The binder covers a mostly helical surface on an anti-sigma factor antagonist from Desulfobacterales. Leucine, isoleucine and phenylalanine side chains make much of this surface hydrophobic, while one helix also presents positively charged arginine and lysine.

Target sequence: MELSKKDVDGTVVVSVRGKLDTVAASEFEKYIVEQVDKSENSLIVNMSELIYIASAGLRAVLAATKKLREKQKDILLVGLQKTVKDVFKIAGFLSFCKVFDTEESALEQI

Starting binder, a nanobody: QVQLVESGGGVVQPGRSLRLSCAASGSTSIIDIMGWYRQAPGKQRELVASIFLELDFTNYADSVKGRFTISRDNSKNTMYLQMNSLKPEDTAVYYCYARSISGISISSENVPIYWGQGTQVTVSS

Computed backbone of the complex, before any changes:
């Protein structure tokens, strides 16, 4: 799993690539929580190059989402590939998450 | 195996309140998500409210936001739905549900969902 970040007009955009498996989930959660703690804005997570997510990864996404919502902010998920989106759907997580096709559409909601 | 038993349904006038309960028994440690669906006559079953238990993270349908509150007791074996300011449109059979997310993969079509038998809520004059 590879993580990177960029700033777009004061909004942090995190990109995650590869596999968000059980081993990677704690690293992902820590990385996102650090961005949440430093940010005054909602967080965009670009998942367009994420090819796999395990249940621990789903849990990490929800944990980070909850923490942001306690600050009246949100995590906006971008570019879920069909296979990964289907895992979110099967788990019942789509009702908890804000999902967008592009970074541009997510930025419009901030 | 998980068993869910709902209670607290009934007939009430518009504007009144009801509190539904859902008691879970059996292998309750496998449950990650609990919540409520409802089904009105001639309509599809719809999500009302849910909670991700580990995080105490709640979600609500737009039609019930600000009126309904999902909660649970300290034992984590009983979940509640407090329904305030009830409307005739809230008339439905309410189903408690529970779900595990353990072992979910792209090919997992049979993710276990446990359902209660349902409790009728009728809001009318």
């Amino acid at each position: 799993m590879e993580l990177s970040k960029k700033d777009v007009d004061g909004t942090v955009v995190v990109s995650v690539r590869g596999k968000l498996d059980t081993v990677a989930a704690s690293e992902f959660e820590k990385y996102i929580v650090e961005q949440v703690d430093k940010s005054e804005n909602s967080l965009i997570v670009n998942m367009s190059e994420l090819i796999y997510i395990a249940s621990a990864g789903l849990r990490a996404v929800l944990a980070a989402t909850k923490k942001l919502r306690e600050k009246q902010k949100d995590i906006l998920l971008v570019g879920l590939q069909k296979t990964v989106k289907d895992v979110f759907k099967i788990a019942g997580f789509l009702s908890f998450c804000k999902v967008f096709d592009t970074e541009e559409s997510a930025l419009e909601q901030i | 195996q998980v068993q869910l038993v709902e209670s607290g349904g009934g007939v009430v006038q518009p504007g009144r309140s009801l509190r539904l309960s859902c008691a879970a028994s059996g292998s309750t440690s496998i449950i990650d998500i609990m919540g409520w669906y409802r089904q009105a006559p001639g309509k599809q079953r719809e999500l009302v409210a849910s909670i991700f238990l580990e995080l105490d993270f709640t979600n609500y349908a737009d039609s019930v936001k600000g009126r309904f509150t999902i909660s649970r007791d300290n034992s984590k074996n009983t979940m509640y739905l407090q329904m305030n300011s009830l409307k005739p449109e809230d008339t439905a059979v309410y189903y408690c549900y529970a779900r595990s997310i353990s072992g979910i993969s792209i090919s997992s079509e049979n993710v276990p969902i446990y359902w209660g038998q349902g409790t009728q809520v009728t809001v009318s004059s």

Numbering is sequential along each chain, not by an antibody scheme. Initially, the binder's CDR2 loop lies along the charged helix, CDR1 meets target Arg59 and Phe93, and CDR3 covers the region around target Ile90. All structures and outcomes here are computed, and none is confirmed by experiment. Each mutant is made from the best binder so far, the incumbent, and compared with it.

## Mutant 1: Position 59

Asn59 to Glu alters a CDR2 residue that touches target Ser95 and Phe96 and hydrogen-bonds to the Ser95 backbone. The predicted grip on the target neither tightens nor loosens, so Asn stays. Glu gives up Ser95 for a salt bridge with target Arg69, apparently an even trade.

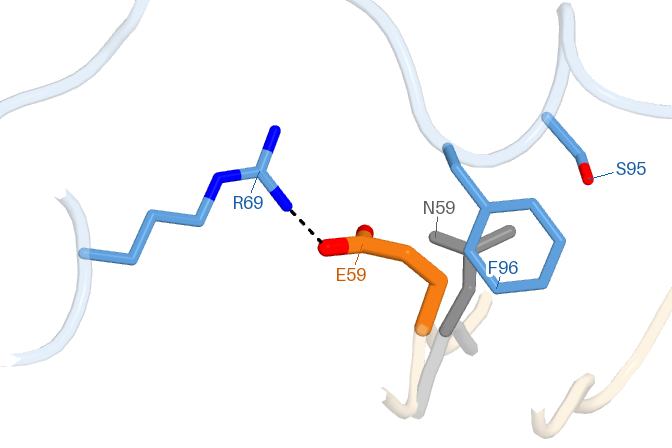
Asn59 to Glu, with the old side chain gray, the new one orange, and target Arg69, Ser95 and Phe96 blue. In every panel, a dashed line is a polar contact in that particular model; the text follows the consensus of the predictions, so the two can differ.

## Mutant 2: Positions 57 and 105

Phe57 to Leu accompanies Ser105 to Glu. In CDR2, Phe57 lies against target Leu62, Thr65, Lys66, Arg69 and Phe96; in CDR3, Ser105 grazes target Val87. Binding is predicted to be stronger than the incumbent's, and both mutations are carried forward.

The smaller Leu keeps the same partners, and the binder's Thr58 backbone gains a hydrogen bond to target Arg69. Glu105 reaches target Tyr52 and Ala54 and hydrogen-bonds to the Ser55 backbone. Either mutation could supply the gain.

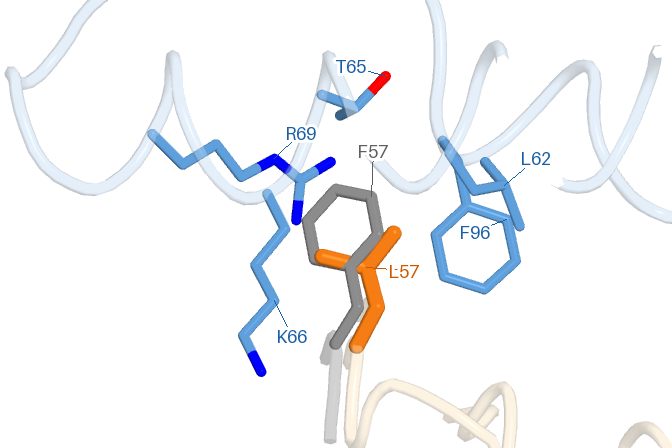
Phe57 to Leu among target Leu62, Thr65, Lys66, Arg69 and Phe96.

## Mutant 3: Positions 57, 99 and 105

Leu57 to Phe and Glu105 to Ala revisit those contacts, while Arg99 to Leu replaces a CDR3 residue hydrogen-bonded to the backbone of target Ile90. The mutant shows poorer predicted binding and is dropped. The pose shifts, Phe57 loses target Thr65 and Arg69, and Leu99 and Ala105 only skim the surface. Neither of these side chains can hydrogen-bond, which may contribute.

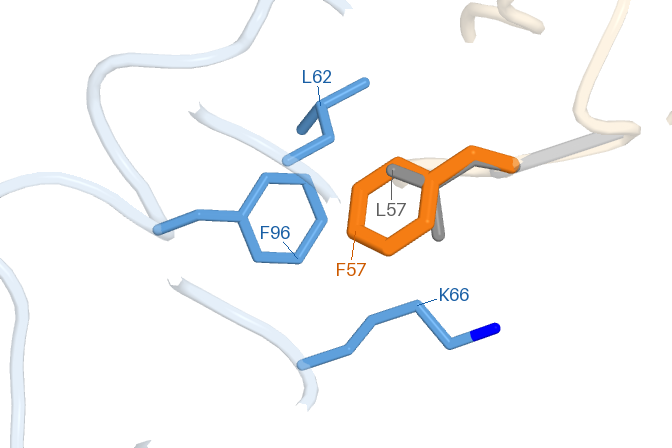
Leu57 to Phe near target Leu62, Lys66 and Phe96, with the old binder overlaid on the new pose.

## Mutant 4: Positions 54, 103 and 105

Glu54 to Pro, Gly103 to Asp and Glu105 to Ala come together. Glu54 forms a salt bridge with target Arg59, Gly103 brushes target Ser55, and Glu105 bonds to that serine's backbone. The modelled grip loosens greatly. Pro cannot pair with the arginine's charge, Asp finds no stable partner, and Ala loses the Ser55 bond, although its backbone bonds to target Tyr52. Removing the glutamates is a plausible cause.

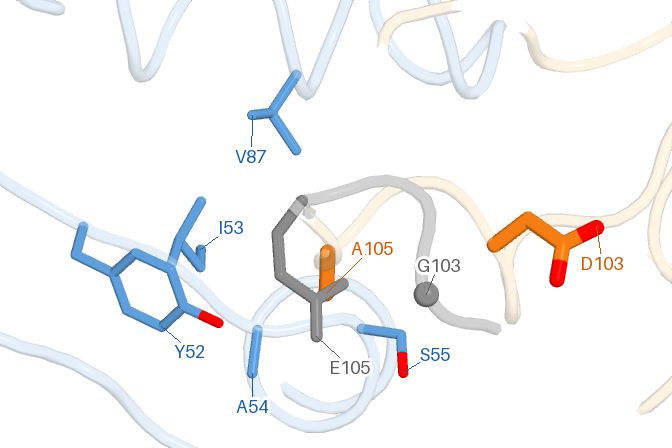
Glu105 to Ala and Gly103 to Asp, with target Tyr52, Ala54 and Ser55.

## Mutant 5: Positions 57, 102 and 104

Leu57 to Ile joins Ser102 to Thr and Ile104 to Val. Leu57 rests on the charged helix, Ser102 grazes target Ser55 and Arg59, and Ile104 covers target Ile90 and Ala91. Computed binding is far weaker than the incumbent's. The mutant cannot be placed reliably on the target, so contacts cannot explain the cost of these conservative changes.

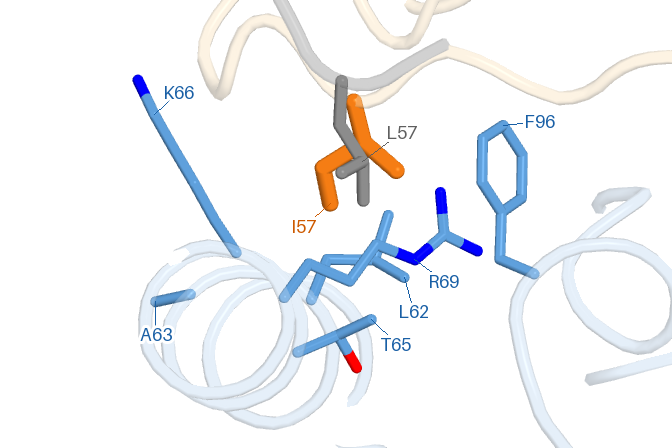
Leu57 to Ile, superimposed on the earlier pose, near target Leu62, Lys66, Arg69 and Phe96.

## Mutant 6: Positions 102 and 103

Ser102 to Arg and Gly103 to Ser enlarge CDR3 residues that lightly touch target Ser55. The mutant shows poorer predicted binding. Arg still only brushes that serine, and Ser103 has no lasting contact. A positive charge near target Arg59, or the loss of glycine's flexibility, may be responsible.

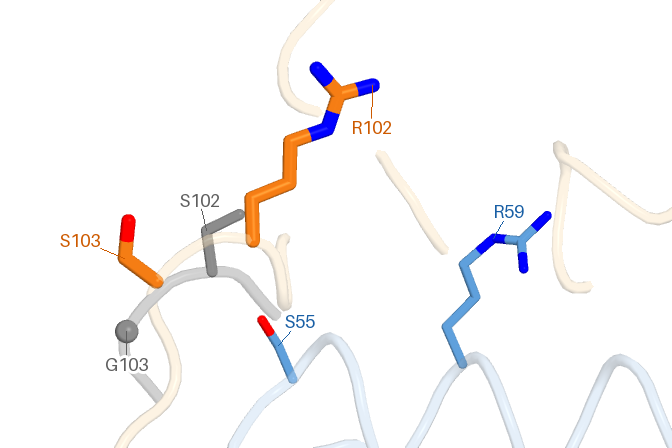
Ser102 to Arg and Gly103 to Ser, with target Ser55 and Arg59.

## Mutant 7: Positions 57 and 103

Leu57 to Phe, on the charged helix, is paired with Gly103 to Tyr, beside target Ser55. The predicted grip loosens. Phe keeps leucine's partners and Tyr finds no steady one, while the binder's Thr58 loses its bond to target Arg69 and CDR3 loses some packing on target Ile90. Added bulk at either site may displace its neighbours.

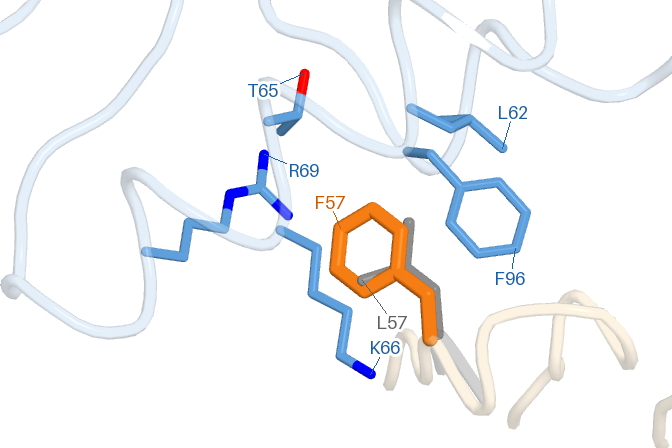
Leu57 to Phe among target Leu62, Thr65, Lys66, Arg69 and Phe96.

## Mutant 8: Position 108

Ser108 to Pro changes a CDR3 residue resting on target Ile90. Modelled binding is stronger than before, making this mutant the incumbent. Pro keeps that contact while others rearrange: binder Ile33 and Arg99 reach target Gly92, the Gly103 backbone bonds to target Ser55, and binder Ile101 and Ile104 shed some packing. Proline restricts the backbone and may hold the loop in a favorable shape.

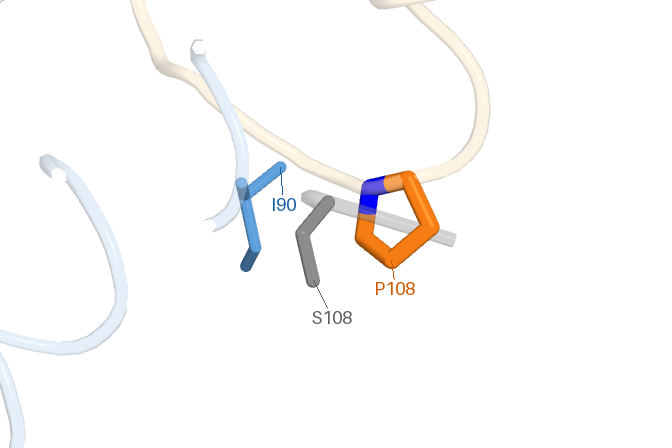
Ser108 to Pro beside target Ile90.

## Mutant 9: Position 106

Ile106 to Met replaces a CDR3 side chain nestled among target Ser55, Val87, Ile90 and Ala91. The mutant shows poorer computed binding, so Ile stays. Met makes no stable contact, suggesting that this patch suits a compact, branched side chain better than a long, flexible one.

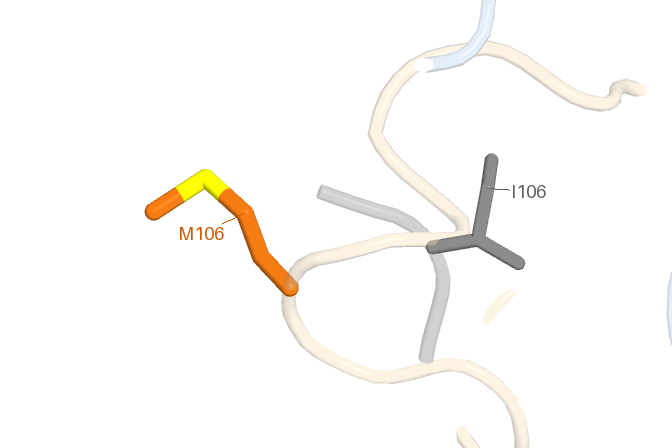
Ile106 to Met, with the old binder overlaid on the new pose and no target residue close enough to draw.

## Mutant 10: Positions 33, 104 and 112

Ile33 to Phe comes with Ile104 to Gly and Pro112 to Lys. In CDR1, Ile33 touches target Gly92 and Phe93; in CDR3, Ile104 bonds backbone to backbone with target Ser55, and Pro112 has no steady partner. The predicted grip tightens, and all three mutations are carried forward.

Phe33 extends to target Phe96, Gly104 keeps the backbone bond, and Lys112 remains unengaged. Binder Ile106 also reaches target Leu58. Fuller aromatic packing is an attractive explanation, but no mutation is tested alone.

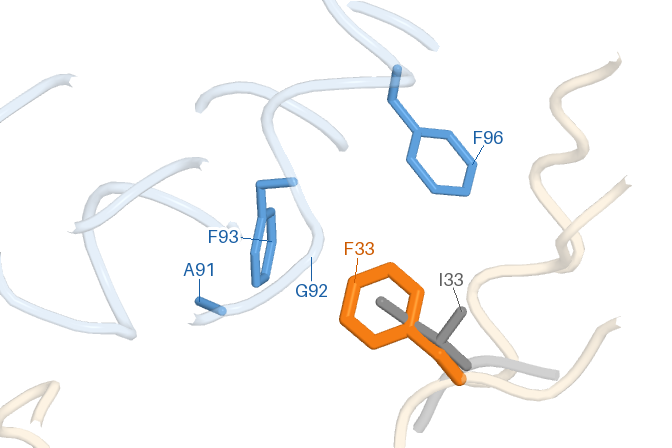
Ile33 to Phe, with target Ala91, Gly92, Phe93 and Phe96.

## Mutant 11: Positions 101 and 105

Ile101 to Leu and Glu105 to Leu both fall in CDR3. Ile101 sits on target Ala91 and Phe93, while Glu105 now only grazes target Tyr52. Predicted binding is much weaker than the incumbent's. Leu105 keeps that light touch, but Leu101 leaves its hydrophobic partners, and binder Asp32 loses its salt bridge to target Arg59. Position 101 therefore seems the likelier cause.

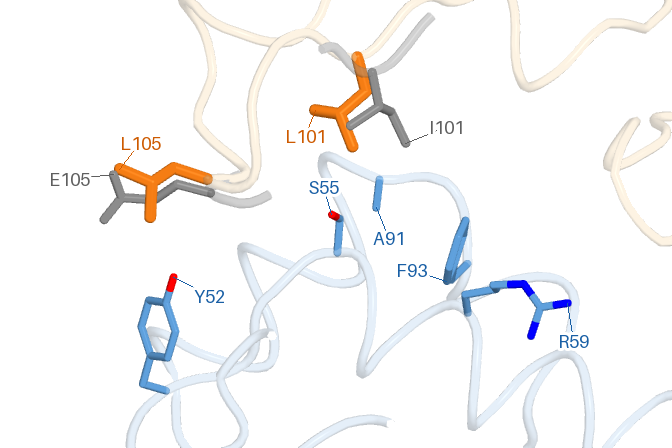
Ile101 to Leu and Glu105 to Leu, with target Tyr52, Ser55, Arg59, Ala91 and Phe93.

## Mutant 12: Positions 58, 59 and 104

Thr58 to Tyr, Asn59 to Leu and Gly104 to Leu alter residues hydrogen-bonded to target Arg69, Ser95 and Ser55, respectively. The mutant shows far poorer modelled binding. Leu104 retains its backbone bond, but Tyr58 disengages, and nonpolar Leu59 lies against target Arg69 and Phe96 with no bond to Ser95. The binder's Asp32 salt bridge also goes. These lost polar interactions may together explain the decline.

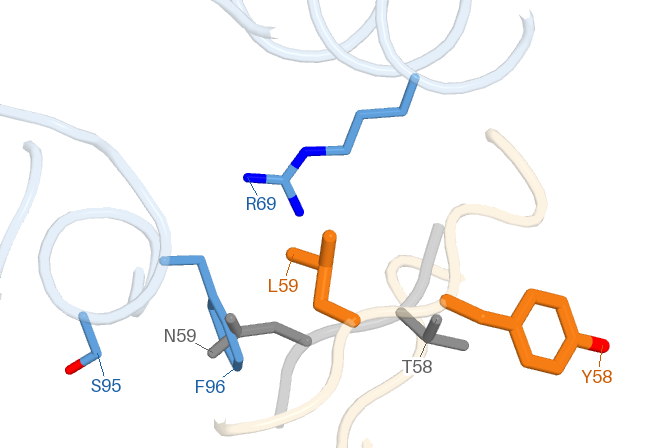
Asn59 to Leu and Thr58 to Tyr, with target Arg69, Ser95 and Phe96.

## Mutant 13: Positions 28 and 113

Thr28 to Val in CDR1 and Ile113 to Leu in CDR3 change residues without stable target contacts. The computed grip is about the same, and neither is kept. The new side chains also stay out of the interface, which probably explains the tolerance.

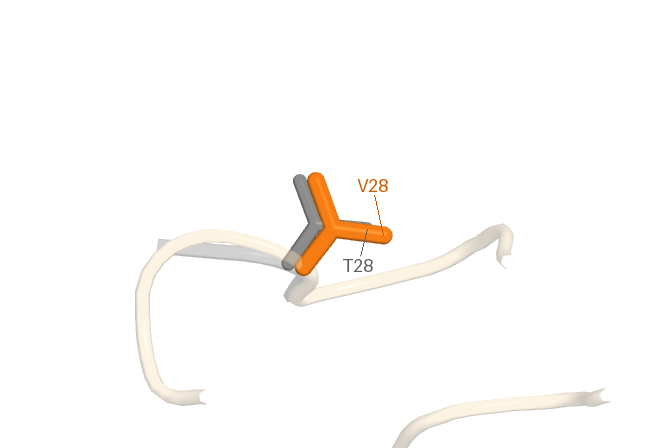
Thr28 to Val, with no target residue near enough to show.

## Mutant 14: Position 101

Ile101 to Leu, at the contact with target Ala91 and Phe93, now appears alone. Binding is predicted to be far weaker than the incumbent's. Leu again merely brushes target Ser55, and the binder's Asp32 salt bridge breaks. Because Ile and Leu are isomers, the site appears to select for the position of the branch.

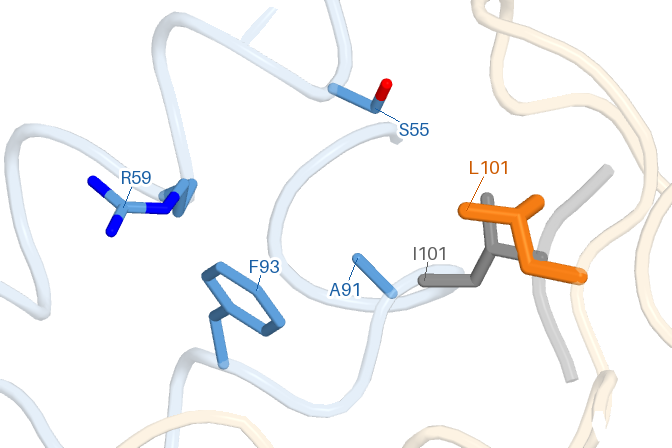
Ile101 to Leu, with target Ser55, Arg59, Ala91 and Phe93.

## Mutant 15: Positions 101 and 113

Ile101 to Leu, over target Ala91 and Phe93, is combined with Ile113 to Leu, outside the interface. The mutant shows much poorer predicted binding. Leu113 stays unengaged, while the packing at position 101 and the Asp32 salt bridge vanish as before. Leu101 is probably sufficient to account for the result.

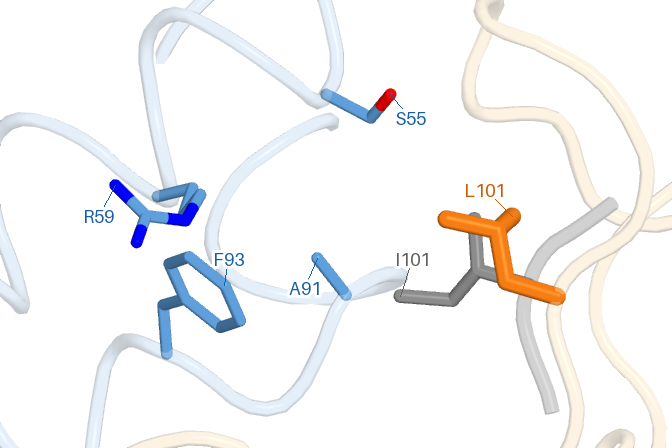
Ile101 to Leu near target Ser55, Arg59, Ala91 and Phe93.

## Mutant 16: Position 52

Phe52 to Leu removes a CDR2 ring seated against target Leu62, Phe93 and Phe96. The modelled grip loosens sharply. Of these, Leu reaches only Leu62, and binder Asn59 loses a hydrogen bond to target Ser95. The broad ring seems necessary to span this hydrophobic patch.

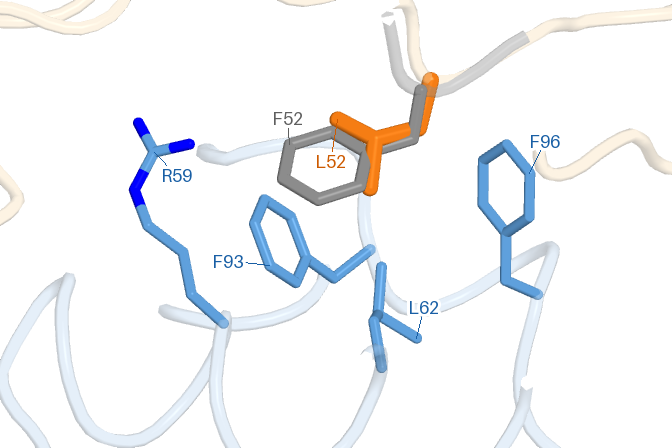
Phe52 to Leu, with target Arg59, Leu62, Phe93 and Phe96.

## Mutant 17: Position 58

Thr58 to Tyr alone changes a CDR2 residue whose backbone bonds to target Arg69. Predicted binding is on par with the incumbent's, so Thr remains. The bond survives, presumably because it needs no particular side chain. The loss in mutant 12 thus more likely comes from its other mutations or their combination.

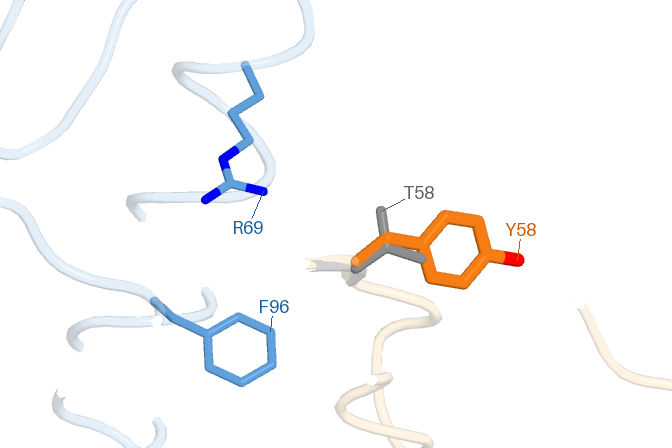
Thr58 to Tyr, with target Arg69 and Phe96.

## Mutant 18: Positions 57, 104 and 108

Leu57 to Phe, Gly104 to Ile and Pro108 to Ser restore starting residues. Leu57 lies on the charged helix, Gly104 bonds to target Ser55, and Pro108 now lacks a steady contact. The mutant shows far poorer computed binding. Phe57 and Ile104 keep the local contacts and Ser108 grazes target Ile90, but binder Asp32 loses target Arg59, and Phe33 leaves target Gly92 and Phe93. The mutations may act indirectly, by unseating CDR1.

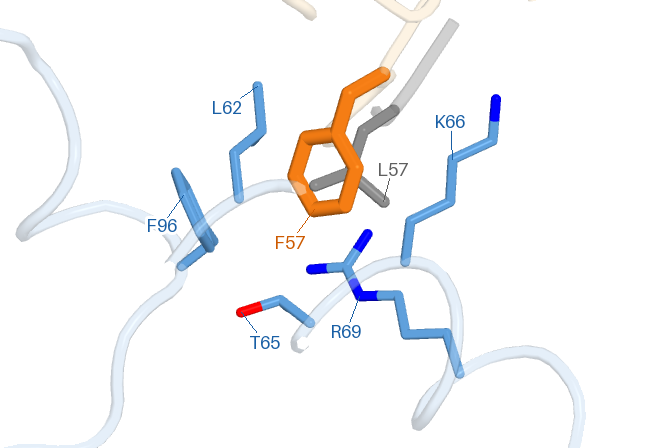
Leu57 to Phe beside target Leu62, Thr65, Lys66, Arg69 and Phe96.

## Mutant 19: Positions 52, 55 and 99

Phe52 to Leu joins Leu55 to Arg and Arg99 to His. Phe52 touches target Leu62, Phe93 and Phe96; Leu55 touches target Leu62, Ala63 and Lys66; and Arg99 touches target Ala91 and Gly92. The predicted grip loosens greatly. His99 hydrogen-bonds to the target backbone at Ile90 and Ala91, but Leu52 loses target Phe93 and Arg55 loses target Leu62. Since Leu52 is costly alone, the other mutations cannot be judged separately.

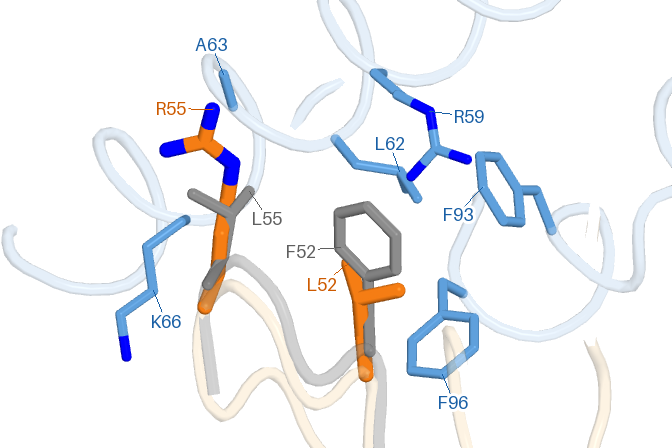
Leu55 to Arg and Phe52 to Leu, with target Leu62, Ala63, Lys66, Phe93 and Phe96.

## What the target wants from a binder

The best design is mutant 10, predicted to bind far better than the starting nanobody. It carries Ile33 to Phe, Phe57 to Leu, Ile104 to Gly, Ser105 to Glu, Ser108 to Pro and Pro112 to Lys.

Final sequence: QVQLVESGGGVVQPGRSLRLSCAASGSTSIIDFMGWYRQAPGKQRELVASIFLELDLTNYADSVKGRFTISRDNSKNTMYLQMNSLKPEDTAVYYCYARSISGGEISPENVKIYWGQGTQVTVSS

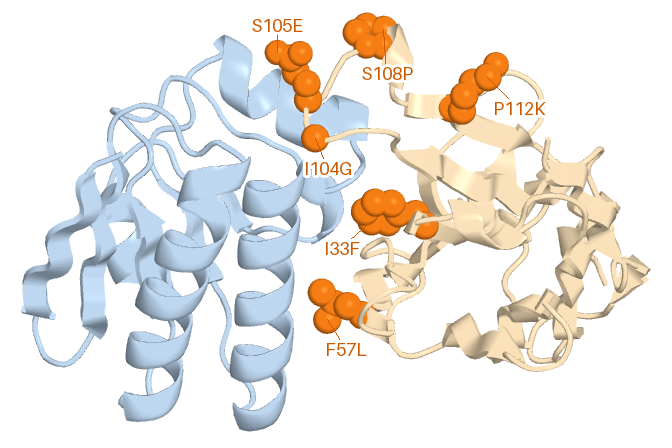
The final complex, with the target pale blue, the binder pale orange, and side chains that differ from the start as orange spheres.

The predictions favor hydrophobic side chains of particular shapes: Phe at binder position 52 across target Leu62, Phe93 and Phe96, Ile at 101 on target Ala91 and Phe93, and Ile at 106 by target Val87 and Ile90. They also favor Pro at 108, perhaps for loop shape. Binder Phe33 on the aromatic patch and Leu57 on the charged helix fit this picture, although each arrives alongside other mutations.

Around this core, the favored design sets acidic Asp32 and Glu54 against target Arg59, uses Asn59 to hydrogen-bond to target Ser95, and offers backbone groups to target Ser55 and Arg69. Binder positions 28, 58 and 113 tolerate the changes tried. The predictions argue against Leu at 52 or 101 and Met at 106, and, less directly, against enlarging Gly103 or disturbing the salt bridges to target Arg59.